# Nanobody side chains at a ParE-like toxin surface

The site on this ParE-like toxin, from a Sphingobacterium type II ParDE toxin-antitoxin system, poses a mixed chemical problem. Its strands present aromatic and aliphatic side chains among charged ones, bordered by loops and a basic stretch of helix. A binder has to cover the nonpolar surface while leaving polar groups either a partner or access to water.

Target sequence: MAYTLKLLKRAEDELHHSCEWYDSQKRGLARQFLKELDLQFKFIVKNPELYQIQGQGNLRFSPLKKFPFVVIYWFDEGMKIIYVVSIFHTSREPII

Starting nanobody (VHH): EVQLVESGGGLVQAGGSLRLSCVASGIDIKDDPLAWYRQPPGNERDWVATIYEDRTKEADSVKGRFTVSRDNAKNTLYLQMNSLEPEDTATYYCWDPHNIIWGQGTLVTVSS

Predicted structure:
């Protein structure tokens, strides 16, 4: 059965702001960011339990490779929904 | 101040019922997916139930006995627990992933 992935409002707002910022920095950066993010979402949908839960919150952290962001999500196995709660900037620098 | 506050826990005999409440302050939870988790003594938190939009789902271990609901006008999530068993003894937490916040928990003890 396929899982549904939904971005919660915080994640939607963060995505919008990050794309605007990348558009202002260099032509094509926002598109590259979105392409990598889309691939990461597809990977999460196929492997929702691959990333370990951190802390007590059942949140899972899926880092991007080329951008300093982590997809933070909650996998509601009962509802078969993956909620992206944040697309979190890990640092001011791409040091990952 | 933003918080979720659970109440309604206590000591109850097996076969009894309790209704837990989770009241949100400083945030509006009406459109959020909301969940109950429980942490039995000495164990990790386990998912109990979720409500999102007009859908609910309960864990198999509590299906038919527990019902999650919410009252958006009161900004409150509920868990109705019937036919309680000693295995239901745990601290019960509400969880709002949109706001990334847990409540403080309310202890439910079910005696034989």
């Amino acid at each position: 059965m396929a899982y549904t992935l939904k971005l919660l409002k915080r994640a939607e707002d963060e995505l919008h702001h990050s794309c605007e910022w990348y558009d202002s920095q260099k032509r094509g950066l926002a598109r590259q960011f979105l392409k990598e993010l889309d691939l990461q979402f597809k990977f999460i949908v196929k492997n929702p339990e691959l990333y370990q839960i951190q802390g007590q919150g059942n949140l899972r952290f899926s880092p991007l490779k080329k951008f300093p962001f982590v997809v933070i999500y909650w996998f509601d196995e009962g509802m078969k929904i993956i909620y992206v709660v944040s697309i979190f900037h890990t640092s001011r620098e791409p040091i990952i | 101040e933003v918080q979720l506050v659970e109440s309604g826990g206590g000591l109850v005999q097996a076969g009894g019922s309790l209704r837990l409440s989770c009241v949100a302050s400083g945030i509006d939870i009406k459109d959020d997916p909301l969940a109950w988790y429980r942490q039995p003594p000495g164990n990790e938190r386990d998912w109990v139930a979720t409500i999102y939009e007009d859908r609910t789902k309960e864990a198999d271990s509590v299906k038919g006995r527990f019902t999650v609901s919410r009252d958006n006008a009161k900004n409150t999530l509920y868990l109705q627990m019937n036919s309680l068993e000693p295995e239901d003894t745990a601290t019960y937490y509400c969880w709002d992933p949109h706001n990334i916040i847990w409540g403080q928990g309310t202890l439910v003890t079910v005696s034989s």

Numbering is sequential along each chain and follows no antibody scheme. All structures and binding effects here are computed, not measured. Each variant is built on the reference, the best design so far, and compared with it.

## 1. K57->T + W95->Y

K57->T + W95->Y lowers predicted binding, so the starting design remains the reference. In CDR3, W95 rests against target L59 and W74, whereas the smaller tyrosine reaches only G57. Binder T57 keeps the lysine's contacts with target G78 and M79, while neighboring contacts shift. Poorer coverage of the hydrophobic surface is a plausible cause, though neither replacement is isolated.

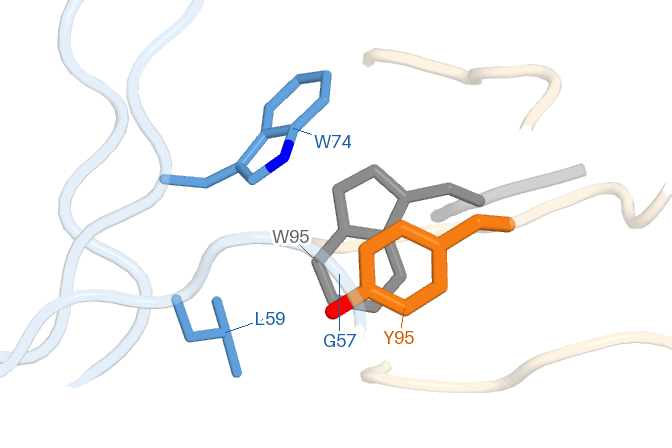
Binder W95->Y, with the old side chain gray, the new one orange, and target G57, L59 and W74 blue. Dashes in these pictures mark polar contacts in a single prediction; the description keeps to bonds found in a majority of the models.

## 2. N99->H + I100->R

N99->H + I100->R is predicted to stabilize the complex and becomes the reference. Binder N99 grazes target R10, while H99 has no steady partner. Binder I100 lies against target R10 and V85; the arginine keeps V85 and adds L59, but brings its positive charge near R10. That should be repulsive, so the contacts do not readily explain the gain.

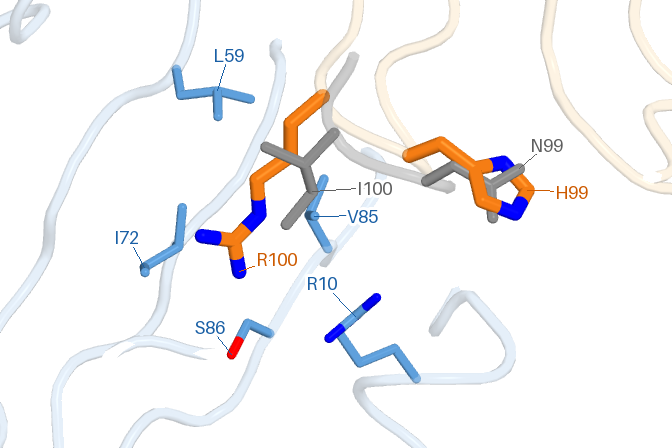
Binder N99->H + I100->R beside target R10, L59 and V85.

## 3. A35->E + P97->F

A35->E + P97->F is expected to make a far looser binder and is dropped. Both original side chains are compact and sit against target W74. The variant cannot be placed reliably, so its contacts are unknown. A buried carboxylate, a crowded phenyl ring or both could spoil the fit around that tryptophan.

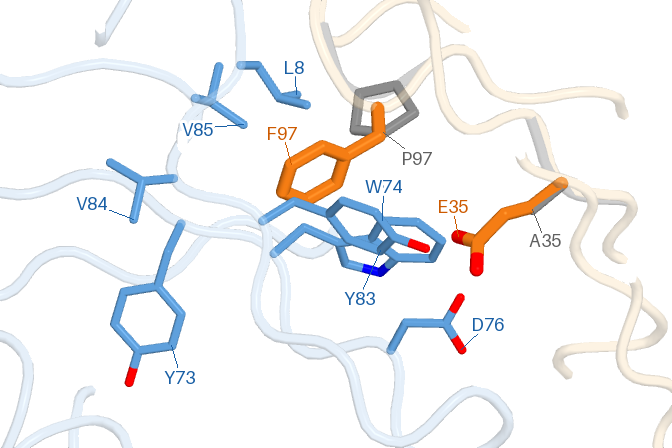
Binder A35->E + P97->F laid onto the reference pose, near target L8, W74, D76 and Y83.

## 4. P97->I + H98->E

Relative to the reference, P97->I + H98->E gives a much poorer predicted binder and is set aside. Beforehand, binder P97 touches target W74 and H98 touches target L8; afterward, no dependable binding geometry emerges. Losing proline's backbone constraint may reshape CDR3, but this pair cannot separate the two effects.

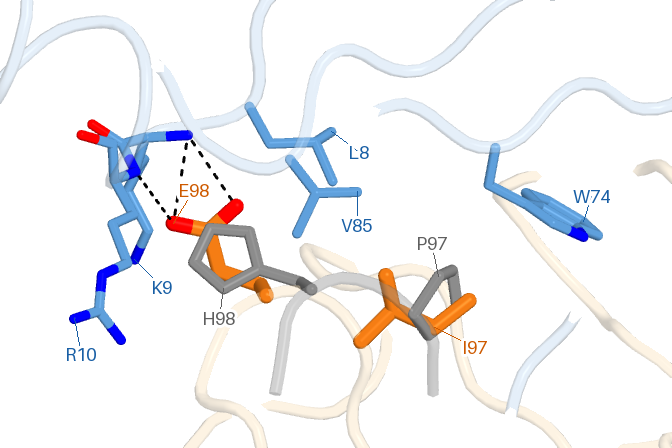
Binder P97->I + H98->E with target L8, K9, R10 and W74.

## 5. R55->H + H98->Q

R55->H + H98->Q is computed to be unfavorable, and the reference stands. Binder R55 lies along target M79 and hydrogen-bonds to its backbone, whereas the shorter histidine hardly reaches it. Binder Q98 preserves the contact with target L8. Elsewhere, binder K57 and W102 gain hydrogen bonds to the target backbone, and Y37 loses its packing against target N58. These mixed changes point to no single cause.

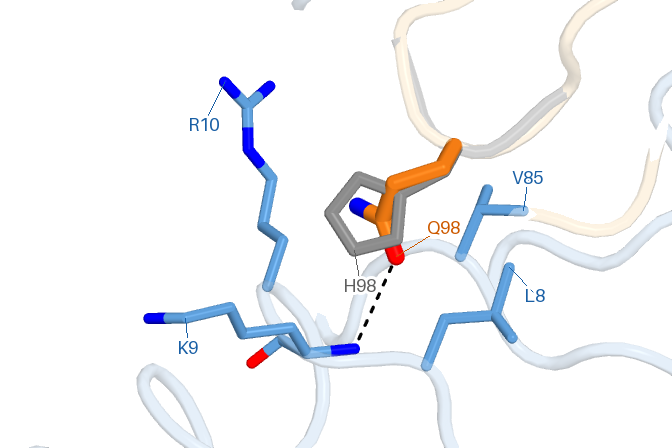
Binder H98->Q beside target L8, K9, R10 and V85.

## 6. P33->Y + K57->R

With P33->Y + K57->R, the modelled interaction is strongly disfavored, and neither replacement is kept. In the reference, P33 of CDR1 nestles against target L8 and Y83, and K57 lies over target G78 and M79. The variant finds no convincing placement. Arginine preserves the charge, so the bulky tyrosine seems the likelier, though unproven, disruption.

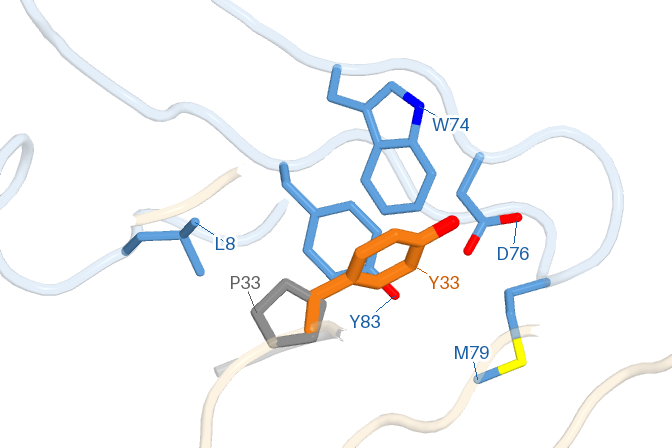
Binder P33->Y laid onto the reference pose, near target L8, W74 and Y83.

## 7. T50->V + Y52->W

T50->V + Y52->W sends predicted binding sharply down and is discarded. Binder T50 hydrogen-bonds to target D76 and touches M79, while binder Y52 covers target I81 and Y83. The new arrangement is too uncertain to read. Valine has threonine's shape without its hydroxyl, which could leave the aspartate unsatisfied, and tryptophan may not fit the tyrosine's space.

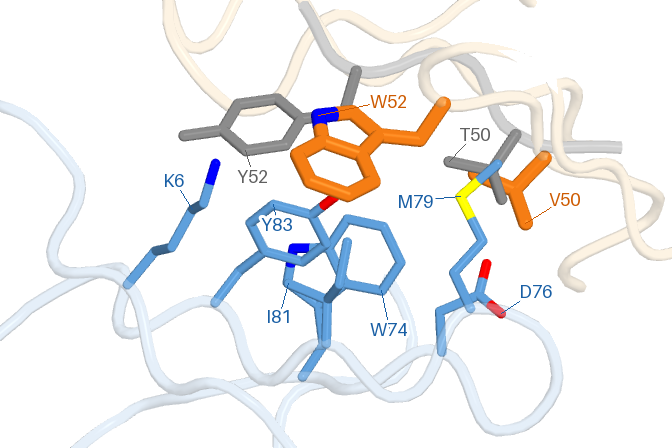
Binder T50->V + Y52->W with target D76, M79, I81 and Y83.

## 8. R55->K + H98->E + R100->I

R55->K + H98->E + R100->I stabilizes the modelled complex and becomes the reference. Binder E98 keeps target L8, adds K9, and hydrogen-bonds to the backbone of K9 and R10. A carboxylate suits exposed backbone NH groups on a basic helix segment. Restored I100 removes the like-charge pairing and meets target R10, V85 and I95, while binder K55 gives up the hydrogen bond to target M79.

The credit cannot be divided, but the presence of E98 here suggests that P97->I was the main liability in variant 4.

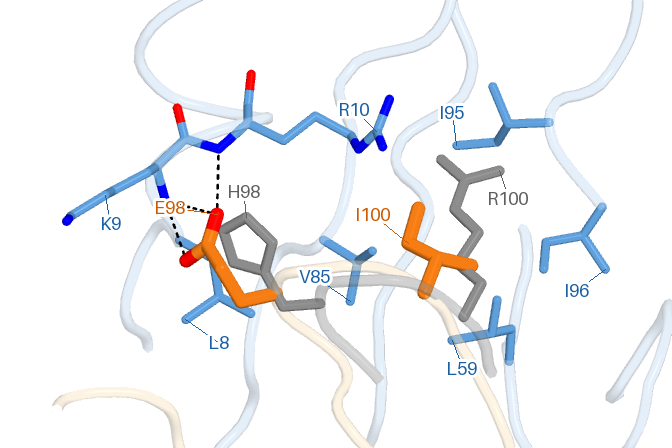
Binder H98->E + R100->I with target L8, K9, R10, V85 and I95.

## 9. K55->Y + H99->Q

K55->Y + H99->Q is predicted to loosen binding greatly and is not retained. Binder K55 only brushes target M79, as H99 does target R10, yet the variant has no trustworthy docked structure. Such light contacts do not explain so large a loss.

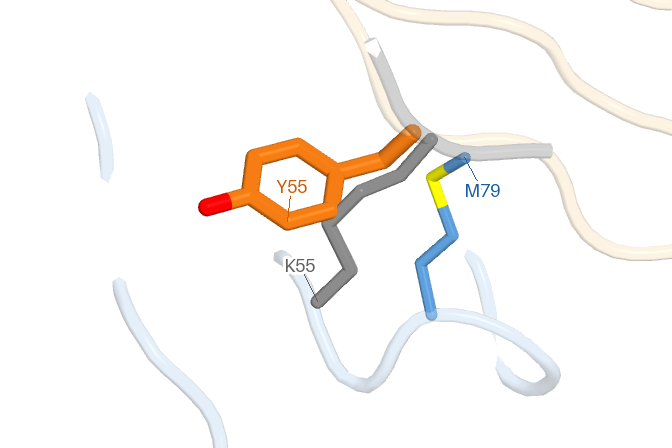
Binder K55->Y beside target M79.

## 10. E53->L + D54->G

E53->L + D54->G makes a better predicted binder and is carried forward as the reference. Neither CDR2 position touches the target steadily before or after, and binder Y52 loses a contact with target K6 acquired in variant 8. Direct contacts therefore offer no explanation. Glycine may ease the loop's turn, or removing adjacent negative charges may help indirectly.

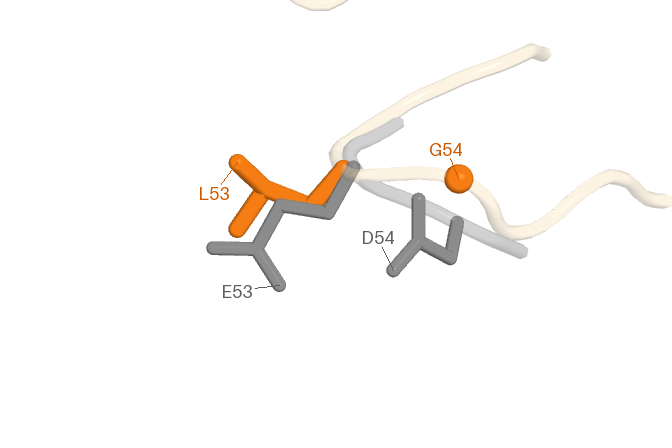
Binder E53->L + D54->G, with no target residue close enough to draw.

## 11. P33->I + Y52->I + P97->A

P33->I + Y52->I + P97->A is computed to be highly unfavorable, leaving the reference unchanged. Together, the original residues cover target L8, W74, I81 and Y83, and the variant settles into no reliable orientation. Removing both prolines and an aromatic ring probably alters loop shape as well as hydrophobic fit.

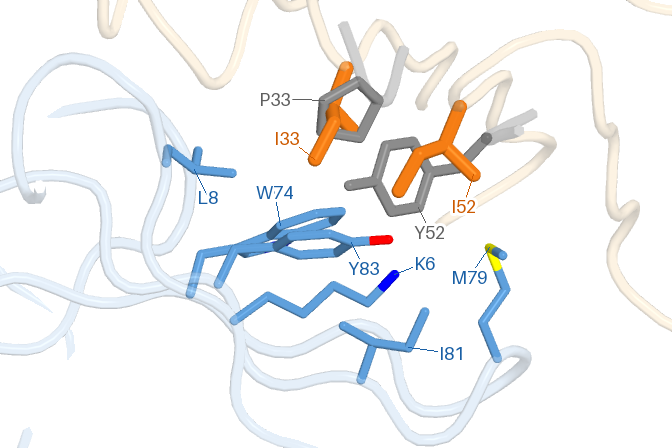
Binder P33->I + Y52->I with target L8, W74, I81 and Y83.

## 12. P33->A + I100->M

Under P33->A + I100->M, interaction is expected to be strongly disfavored, so the pair is dropped. Binder P33 had met target L8 and Y83, and I100 target R10, V85 and I95; the replacements' contacts cannot be assigned. Both stay nonpolar but add flexibility, suggesting that hydrophobicity alone is insufficient.

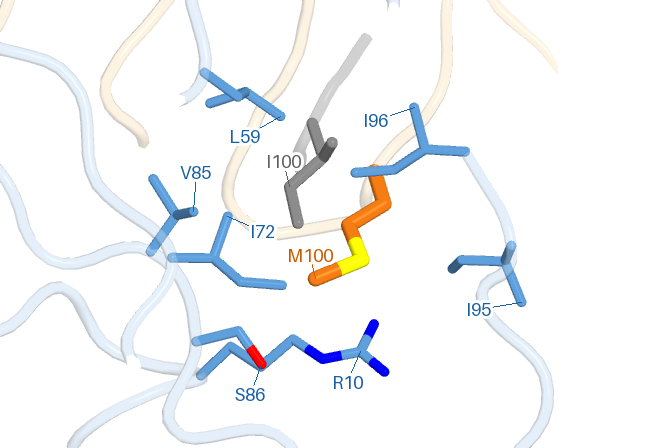
Binder I100->M among target R10, L59, V85 and I95.

## 13. T50->Q + Y52->D + H99->L

Predicted binding falls steeply with T50->Q + Y52->D + H99->L, and the reference stays. No credible complex emerges. Glutamine may be too long to reproduce binder T50's hydrogen bond to target D76, and aspartate would put charge where a ring covered target I81 and Y83. Binder H99 has little direct contact to lose.

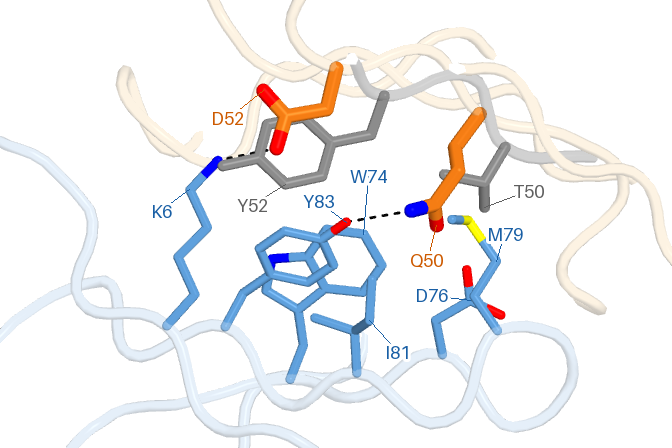
Binder T50->Q + Y52->D with target D76, M79, I81 and Y83.

## 14. Y52->F + I100->M

Y52->F + I100->M greatly destabilizes the computed complex and is not adopted. Binder F52 keeps target Y83 but trades I81 for K6. Binder M100 keeps target V85 and I95 but trades R10 for L59. The tyrosine hydroxyl or isoleucine's branched shape may matter, although these modest shifts do not fully explain the size of the loss.

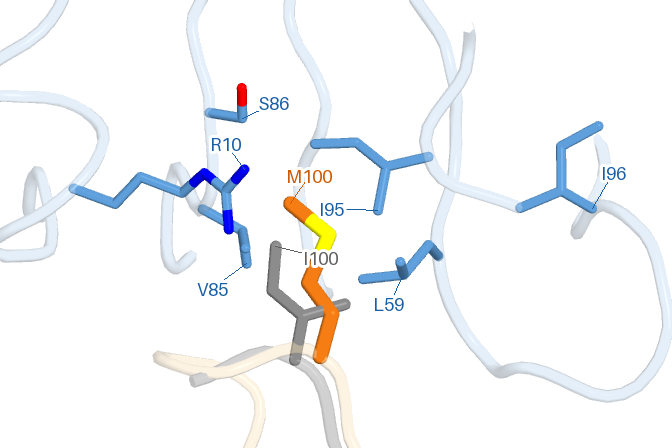
Binder I100->M beside target R10, L59, V85 and I95.

## 15. T50->R + K55->G

T50->R + K55->G is expected to give a much looser binder and is discarded. Its position on the target is unresolved. Arginine could in principle pair with target D76, but it is probably too large for the space binder T50 occupies beside D76 and M79. Glycine removes a side chain that only skims the target, though it could also slacken CDR2.

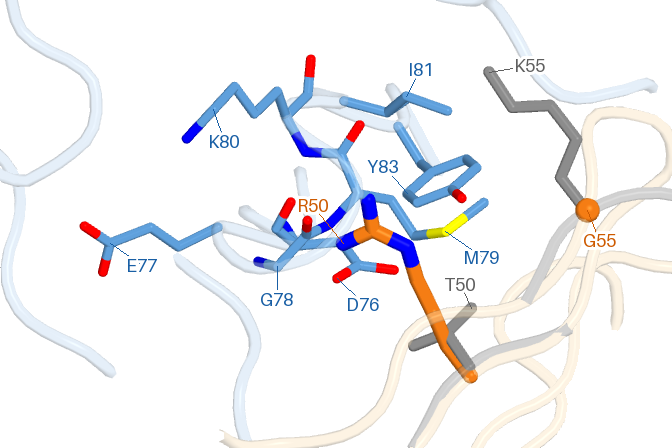
Binder T50->R + K55->G laid onto the reference pose, near target D76, G78 and M79.

## 16. P33->V + W95->V

P33->V + W95->V makes a far poorer predicted binder and is not kept. In the reference, P33 meets target L8 and Y83, and W95 spans target N58, L59 and W74. The variant has no well-defined binding mode. Valine is unlikely to match either the indole's reach or proline's backbone constraint.

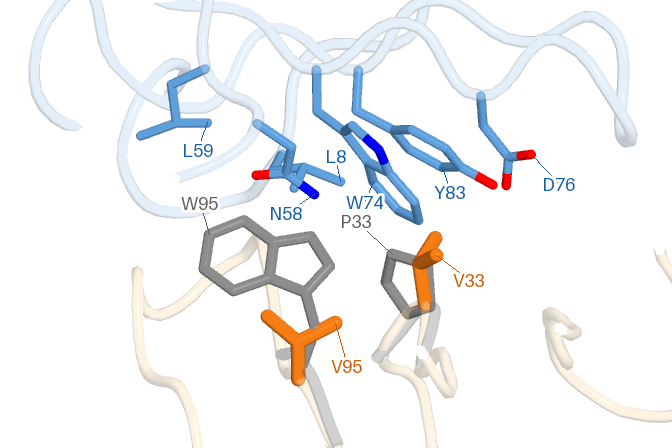
Binder P33->V + W95->V laid onto the reference pose, near target L8, N58, L59, W74 and Y83.

## The resulting design

The best design is variant 10, predicted to bind far better than the start. It carries E53->L + D54->G + R55->K + H98->E + N99->H.

Final sequence: EVQLVESGGGLVQAGGSLRLSCVASGIDIKDDPLAWYRQPPGNERDWVATIYLGKTKEADSVKGRFTVSRDNAKNTLYLQMNSLEPEDTATYYCWDPEHIIWGQGTLVTVSS

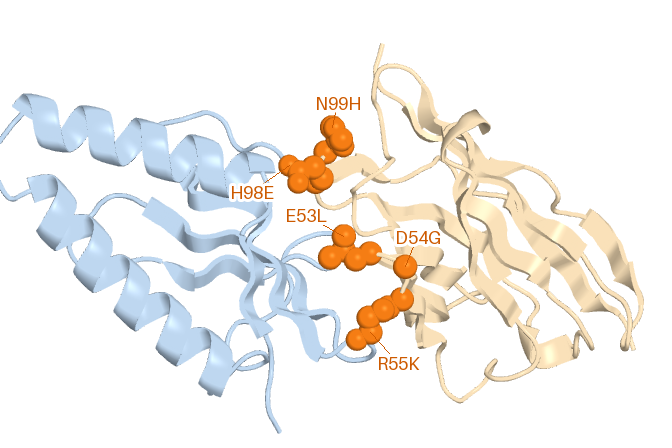
The whole final complex, with the target pale blue, the binder pale orange and side chains that differ from the start as orange spheres.

## What this target wants from a binder

The predictions favor a close fit over target L8, W74 and Y83, supplied by the binder's compact P33, A35 and P97 and aromatic Y52 and W95. Branched binder I100 extends this cover to target V85 and I95, while binder W47 and K57 meet the target loop at G78.

The favored polar groups have specific partners. Binder T50 offers a small hydroxyl to target D76, framework Y37 hydrogen-bonds to target N58 and W74, and binder E98 presents a carboxylate to the backbone of target K9 and R10.

The predictions argue against replacing binder P33 or P97, shrinking W95, adding bulk or charge at A35 or T50, and assuming that near matches can substitute for Y52 and I100. Peripheral loop positions also deserve care, since changes there accompany both gains and large losses. Because every variant combines replacements, these preferences for individual positions remain inferences.